# Antibody side chains at the LSm6 interface

The target was U6 snRNA-associated Sm-like protein LSm6: MSLRKQTPSDFLKQIGRPVVVKLNSGVDYRGVLACLDGYMNIALEQTEEYVNGQLKNKYGDAFIRGNNVLYISTQKRRM

The starting antibody Fv had a heavy chain (HC) and a light chain (LC), each numbered sequentially: VH: QVQLVQSGAEVKKPGASVKVSCKASGYNLDGLIIHWVRQAPGQGLEWMGYIVLEAGFTKYNEKFRGKATMTSDTSASTAYMELSSLRSDDTAVYYCARWNFGITGLDYWGQGTTVTVSS VL: DIVMTQSPSTLSASVGDRVTITCKASQDVKDDLAWYQQKPGKAPKLLISDATTLQSGVPSRFSGSGSGTEFTLTISSLQPDDFATYFCQQNGTTPRTFGQGTKLEIK

Modelled complex:
Amino acid sequence: MSLRKQTPSDFLKQIGRPVVVKLNSGVDYRGVLACLDGYMNIALEQTEEYVNGQLKNKYGDAFIRGNNVLYISTQKRRM
Amino acid sequence: QVQLVQSGAEVKKPGASVKVSCKASGYNLDGLIIHWVRQAPGQGLEWMGYIVLEAGFTKYNEKFRGKATMTSDTSASTAYMELSSLRSDDTAVYYCARWNFGITGLDYWGQGTTVTVSS
Amino acid sequence: DIVMTQSPSTLSASVGDRVTITCKASQDVKDDLAWYQQKPGKAPKLLISDATTLQSGVPSRFSGSGSGTEFTLTISSLQPDDFATYFCQQNGTTPRTFGQGTKLEIK
Repeated sequence: MSLRKQTPSDFLKQIGRPVVVKLNSGVDYRGVLACLDGYMNIALEQTEEYVNGQLKNKYGDAFIRGNNVLYISTQKRRM
Repeated sequence: QVQLVQSGAEVKKPGASVKVSCKASGYNLDGLIIHWVRQAPGQGLEWMGYIVLEAGFTKYNEKFRGKATMTSDTSASTAYMELSSLRSDDTAVYYCARWNFGITGLDYWGQGTTVTVSS
Repeated sequence: DIVMTQSPSTLSASVGDRVTITCKASQDVKDDLAWYQQKPGKAPKLLISDATTLQSGVPSRFSGSGSGTEFTLTISSLQPDDFATYFCQQNGTTPRTFGQGTKLEIK
């Protein structure tokens, strides 16, 4: 699978819902999706930074530049 | 290390509009997120919303949707809030404040802009 | 909306007193709670974030405690500079909401 940019239309209905944003660096940000645009710039709320599955920081409101985003998942952990 | 300077006090008649500016200066203005908070005379603080300057993303308290419009000019490190169809109960001090995600709070506040709406 | 209720609304105290201000949330806000101090004619000043984290430059006589729905700001030995209005704010859920404020006055 090539690392192609997802589009904002893929996630418009997910505004207000929990997401995981994986960065190109391998860091995960988990939070509530507040906004996104056509460049995959992202605003998150209640944002937490995870590295190797471990919580590292709490950021609350956060802005993530689209060029740093590898992908967005709308699924939290599920069983 | 960050300063927020707001535009000066405004006196308006009912039905007019006003645009308040909030200019950030200092170091590390990257990814700037500005919240707007109002305080009516003798009242508490009321959260209005936020704007992410770089992308122009906004989140509104629904109470102010249609009343307030937040915009930004990233090259000038400036946030704006326009209040439309002013009424006397829009009289308040309007603050901008920076969200510091490293500490999860509003750490730098502008001096406030007093908007007075009177006949 | 999450309602934040502070008590007391007004508190009279003397220099040197231990002062406690309570903030109750109508729903669980976890630790997404900040305390602000405001003096007349001035913008608010952040004192405590995440319920308990004291901000740089804030005197150590200030402390915060609590989680979930009940939070406390304590001033261990009141100083003349501490007479002001104090606000709690939940900042995790939109709309963000402040308590109504507690005015701390000189007895």

Every structure and outcome here was a computed prediction, not a laboratory result.

## Around CDR-H2

The HC valine 52 to tyrosine mutant was predicted to bind far more weakly than the parent, meaning the best design so far. Valine had rested against target Phe63, whereas the mutant had no reliably modelled pose. The larger ring perhaps lacked room.

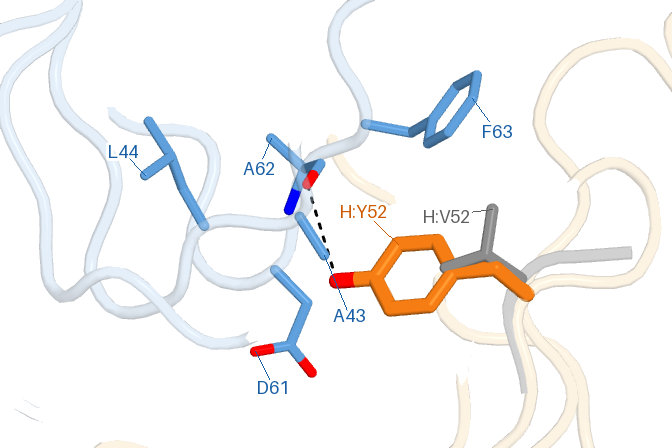
HC valine 52 (gray) to tyrosine (orange), with target Asp61, Ala62 and Phe63 (blue). Throughout, dashed lines are the polar contacts of just the one model drawn; the text follows the consensus of the predictions, so the two can differ.

The binder bearing HC tyrosine 50 to alanine, HC phenylalanine 57 to valine and LC arginine 96 to proline engaged the target far less tightly in the model. HC Tyr50 had hydrogen-bonded to target Glu45, HC Phe57 had covered a patch including target Leu36, Ile42 and Phe63, and LC Arg96 had formed salt bridges with target Glu45 and Asp61. The new pose was uncertain, and no single replacement could be blamed.

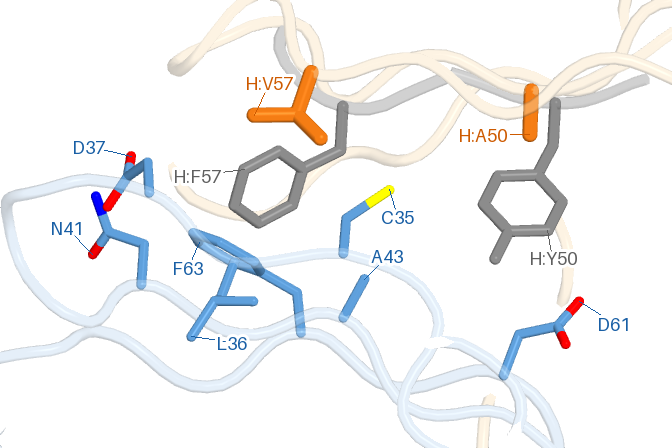
HC tyrosine 50 to alanine and phenylalanine 57 to valine, overlaid on the parent's pose near target Leu36, Asp61 and Phe63.

With HC lysine 59 to histidine, the complex was expected to be much less stable. Lysine had only grazed target Glu45, yet the mutant could not be placed confidently. The contacts did not explain this.

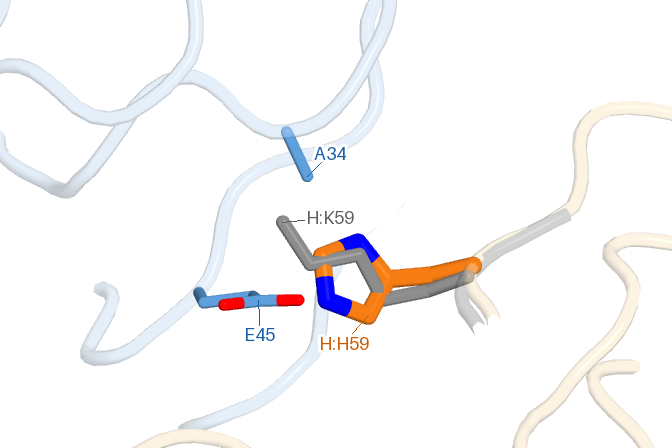
HC lysine 59 to histidine, overlaid on the parent's pose near target Ala34 and Glu45.

The prediction for HC lysine 59 to aspartate was a large setback, again without a dependable pose. Repulsion from target Glu45 would not account for histidine, so the loss of positive charge was a likelier common cause.

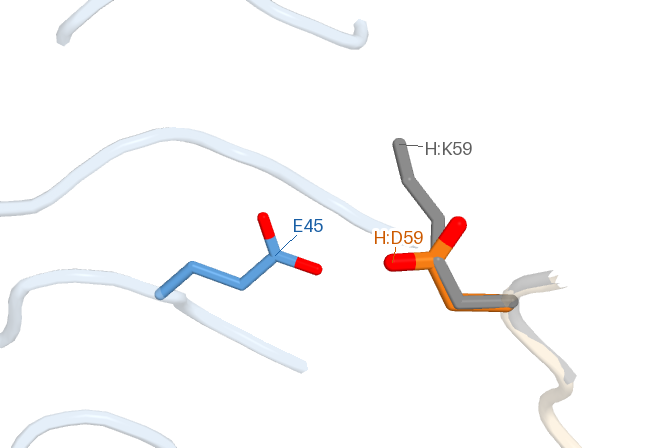
HC lysine 59 to aspartate, overlaid on the parent's pose near target Glu45.

## Across the HC loops and CDR-L3

Modelling HC phenylalanine 57 to leucine, LC glycine 92 to arginine and LC threonine 94 to serine suggested better binding, and this mutant became the parent. Leucine covered the same patch as phenylalanine, and HC Ala55 gained contact with target Asn41. Arginine kept glycine's backbone hydrogen bond to target Gln46, adding packing and a side-chain hydrogen bond. Serine, like threonine, just brushed target Glu45. The credit could not be divided.

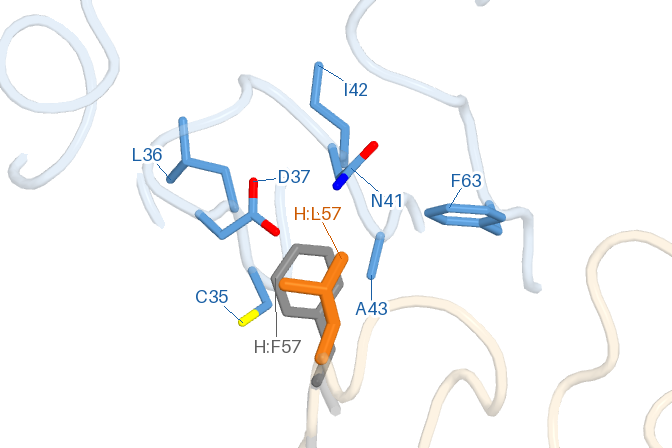
HC phenylalanine 57 to leucine, with target Leu36, Asn41, Ile42 and Phe63.

For HC threonine 104 to arginine, predicted binding improved, and the replacement was kept. Both residues lay against target Lys58 and Tyr59, but arginine also hydrogen-bonded to the Lys58 backbone. This apparently outweighed losing that lysine's salt bridges to LC Asp31, Asp32 and Asp50.

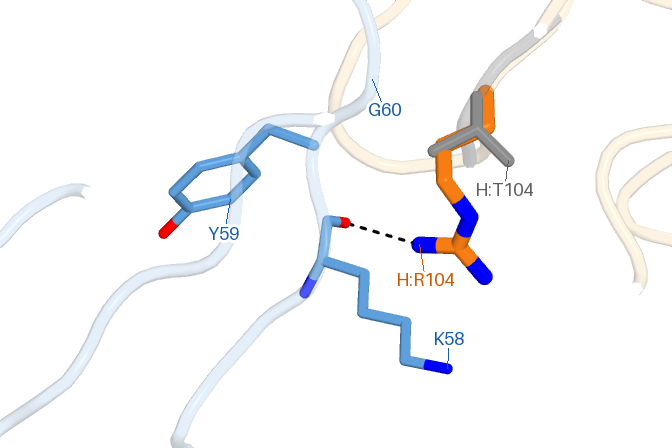
HC threonine 104 to arginine, with target Lys58, Tyr59 and Gly60.

The mutant combining HC glutamate 54 to methionine, HC lysine 59 to aspartate and LC arginine 96 to glycine was predicted to bind far more weakly. No trustworthy pose emerged. The replacements removed the charges pairing HC Glu54 with target Arg65 and LC Arg96 with target Glu45 and Asp61, though the aspartate had already been damaging alone.

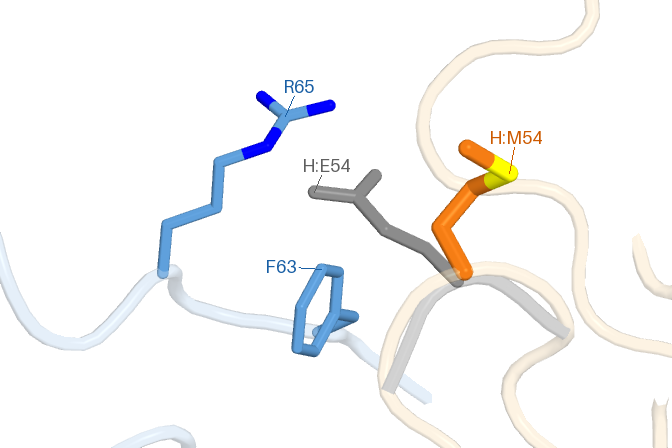
HC glutamate 54 to methionine, overlaid on the parent's pose near target Phe63 and Arg65.

The binder bearing HC aspartate 30 to glycine was modelled as engaging about as tightly as the parent, which was retained. The aspartate, initially salt-bridged to target Arg65, hardly reached it in this parent. Glycine was similarly distant, so little seemed lost.

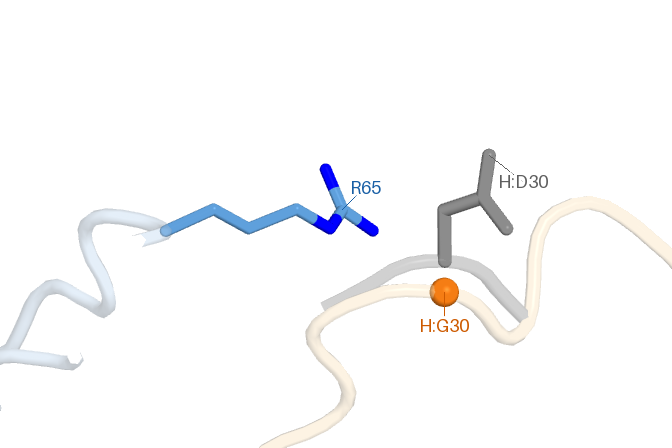
HC aspartate 30 to glycine, with target Arg65.

With HC threonine 58 to leucine, HC phenylalanine 101 to tyrosine and LC serine 94 to tyrosine, the complex was expected to be far less stable. In the parent, HC Thr58 skimmed target Cys35, HC Phe101 leaned on target Tyr59, and LC Ser94 now hydrogen-bonded to target Glu45. All three side chains grew, making crowding plausible, but the pose was too uncertain to tell.

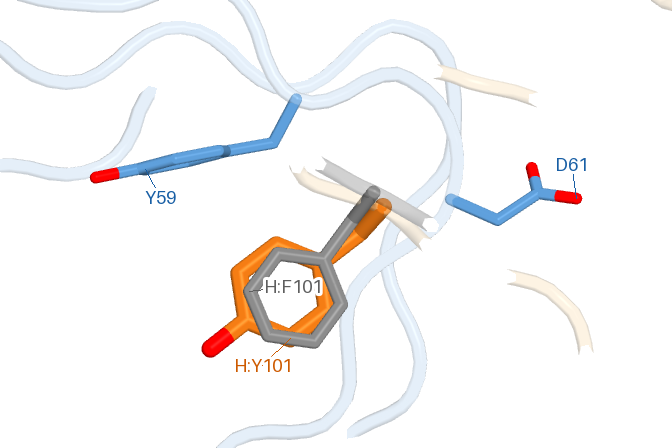
HC phenylalanine 101 to tyrosine, with target Tyr59 and Asp61.

## The surfaces around target Gln46 and Tyr59

The prediction for LC arginine 92 to lysine was a setback. Only the backbone hydrogen bond to target Gln46 survived, and packing was also lost between HC Tyr50 and target Glu45 and between HC Trp99 and target Gly60. Positive charge alone seemed insufficient.

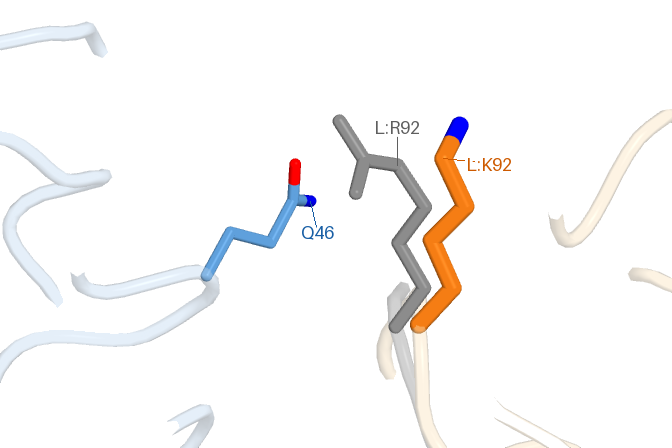
LC arginine 92 to lysine, with target Gln46.

Modelling HC arginine 104 to glycine suggested much poorer binding. Glycine made no lasting contact where arginine had held target Lys58 and Tyr59, and HC Trp99 no longer packed against target Gly60. This position appeared to need a side chain that reached the target strand.

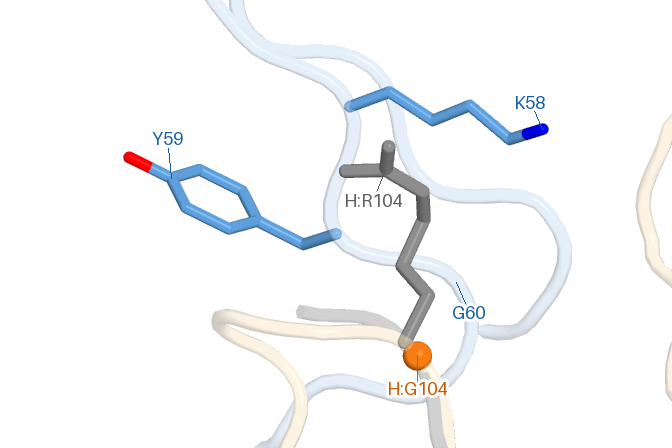
HC arginine 104 to glycine, with target Lys58, Tyr59 and Gly60.

For LC arginine 92 to tyrosine, predicted binding deteriorated. Tyrosine preserved the packing and backbone bond with target Gln46 but, like lysine, lacked the side-chain hydrogen bond. Both results pointed to that bond as arginine's likely advantage.

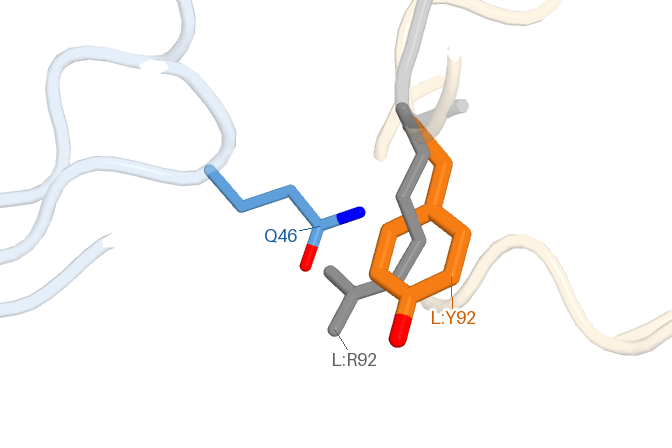
LC arginine 92 to tyrosine, with target Gln46.

The HC phenylalanine 101 to leucine mutant showed computed binding on par with the parent and was not kept. Leucine still met target Tyr59 and added target Ala62, suggesting that the aromatic ring was dispensable.

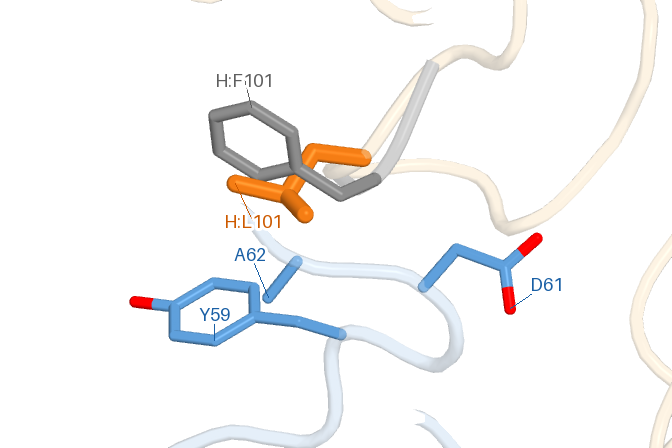
HC phenylalanine 101 to leucine, with target Tyr59, Asp61 and Ala62.

The binder bearing HC phenylalanine 101 to arginine engaged the target more tightly in the model and became the parent. Arginine retained the packing against target Tyr59 and added a hydrogen bond to target Tyr29. Its long chain and polar tip probably suited a site where phenylalanine and leucine could only pack.

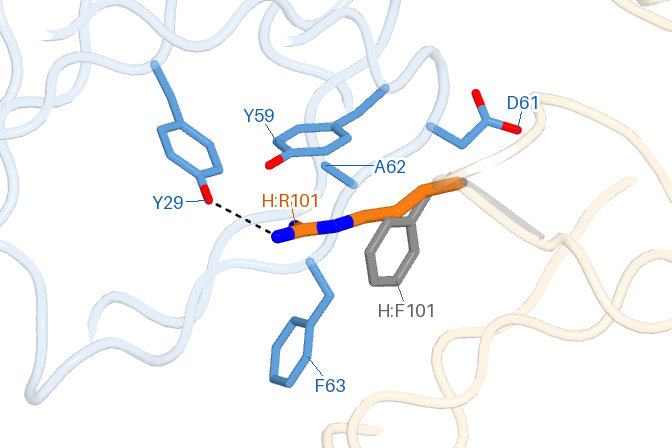
HC phenylalanine 101 to arginine, with target Tyr29 and Tyr59.

## Target Glu45, Asp61 and the adjoining strands

With HC tryptophan 99 to asparagine, the complex was expected to be less stable. Tryptophan had hydrogen-bonded to the target backbone at Tyr59 and Asp61 and covered target Gly60 and Asp61, whereas asparagine, presumably too short, scarcely reached this stretch. HC Arg104 gained contact with target Gly60, but lost its backbone bond and sat near the like charge of target Lys58. HC Leu57 also lost contact with target Ala43.

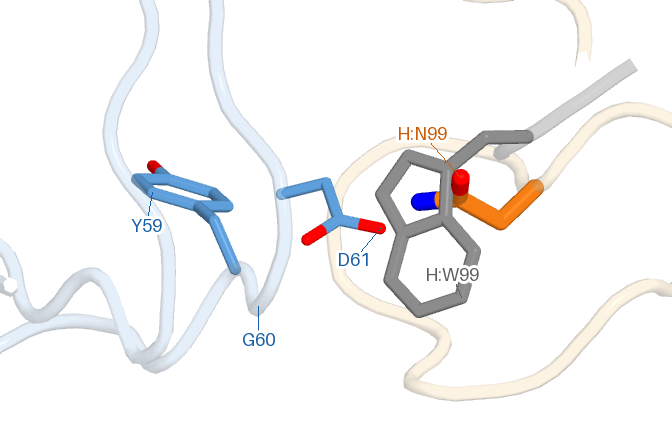
HC tryptophan 99 to asparagine, with target Tyr59, Gly60 and Asp61.

The prediction for LC arginine 96 to phenylalanine was a large setback. The ring touched target Glu45 and Asp61 but could not replace their salt bridges, and HC Tyr50 stopped packing against that glutamate. Covering carboxylates without a countercharge was probably costly.

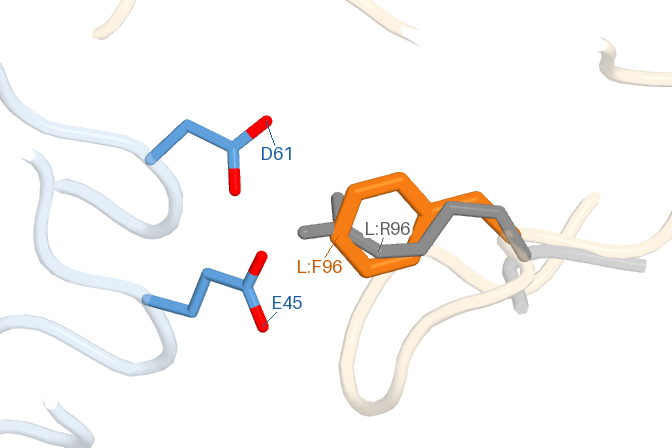
LC arginine 96 to phenylalanine, with target Glu45 and Asp61.

Modelling HC leucine 57 to tyrosine, HC arginine 104 to serine and LC serine 94 to isoleucine suggested far poorer binding. Tyrosine kept leucine's patch and added hydrogen bonds to target Asp37 and Asn41. Serine exchanged arginine's contacts for a bond to the target Tyr59 backbone, while isoleucine turned a hydrogen bond with target Glu45 into packing. That glutamate also lost its LC Arg96 salt bridge and HC Tyr50 packing. The losses seemingly outweighed the gains, though no replacement was isolated.

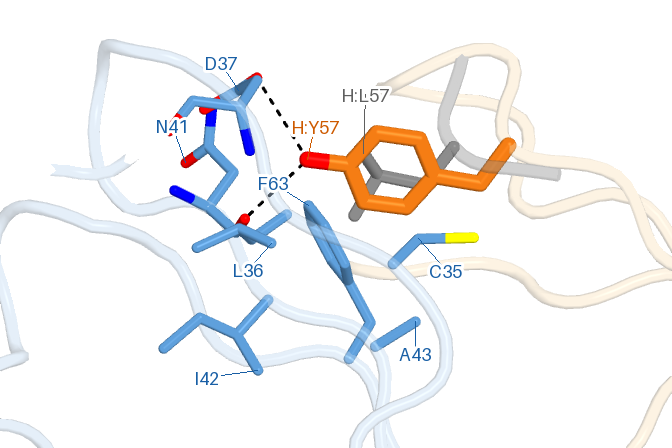
HC leucine 57 to tyrosine, with target Leu36, Asp37, Asn41 and Phe63.

## The whole interface

The best design carried HC Leu57, Arg101 and Arg104 with LC Arg92 and Ser94. It had a confidently modelled interface and was predicted to bind far better than the start.

Its sequence was: VH: QVQLVQSGAEVKKPGASVKVSCKASGYNLDGLIIHWVRQAPGQGLEWMGYIVLEAGLTKYNEKFRGKATMTSDTSASTAYMELSSLRSDDTAVYYCARWNRGIRGLDYWGQGTTVTVSS VL: DIVMTQSPSTLSASVGDRVTITCKASQDVKDDLAWYQQKPGKAPKLLISDATTLQSGVPSRFSGSGSGTEFTLTISSLQPDDFATYFCQQNRTSPRTFGQGTKLEIK

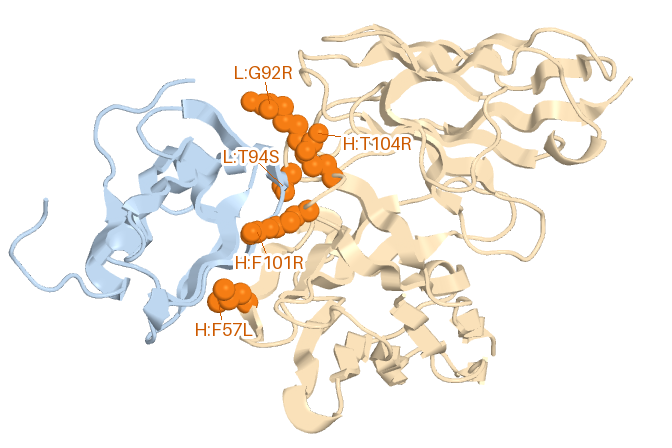
The final complex, with the target pale blue, the binder pale orange and side chains differing from the start as orange spheres.

The predictions favored arginine at LC 96 to pair with target Glu45 and Asp61, and tryptophan at HC 99 along the target backbone. They also favored long side chains that both packed and hydrogen-bonded: arginine at HC 101 for target Tyr29 and Tyr59, at HC 104 for target Lys58 and Tyr59, and at LC 92 for target Gln46. Hydrophobic HC Val52 and Leu57 covered the surface around target Phe63, and small, polar LC Ser94 met target Glu45, although the last two were never varied alone.

The predictions disfavored a bulky ring at HC 52, giving up lysine at HC 59, very short side chains at HC 99 or 104, and losing the positive charge at LC 96.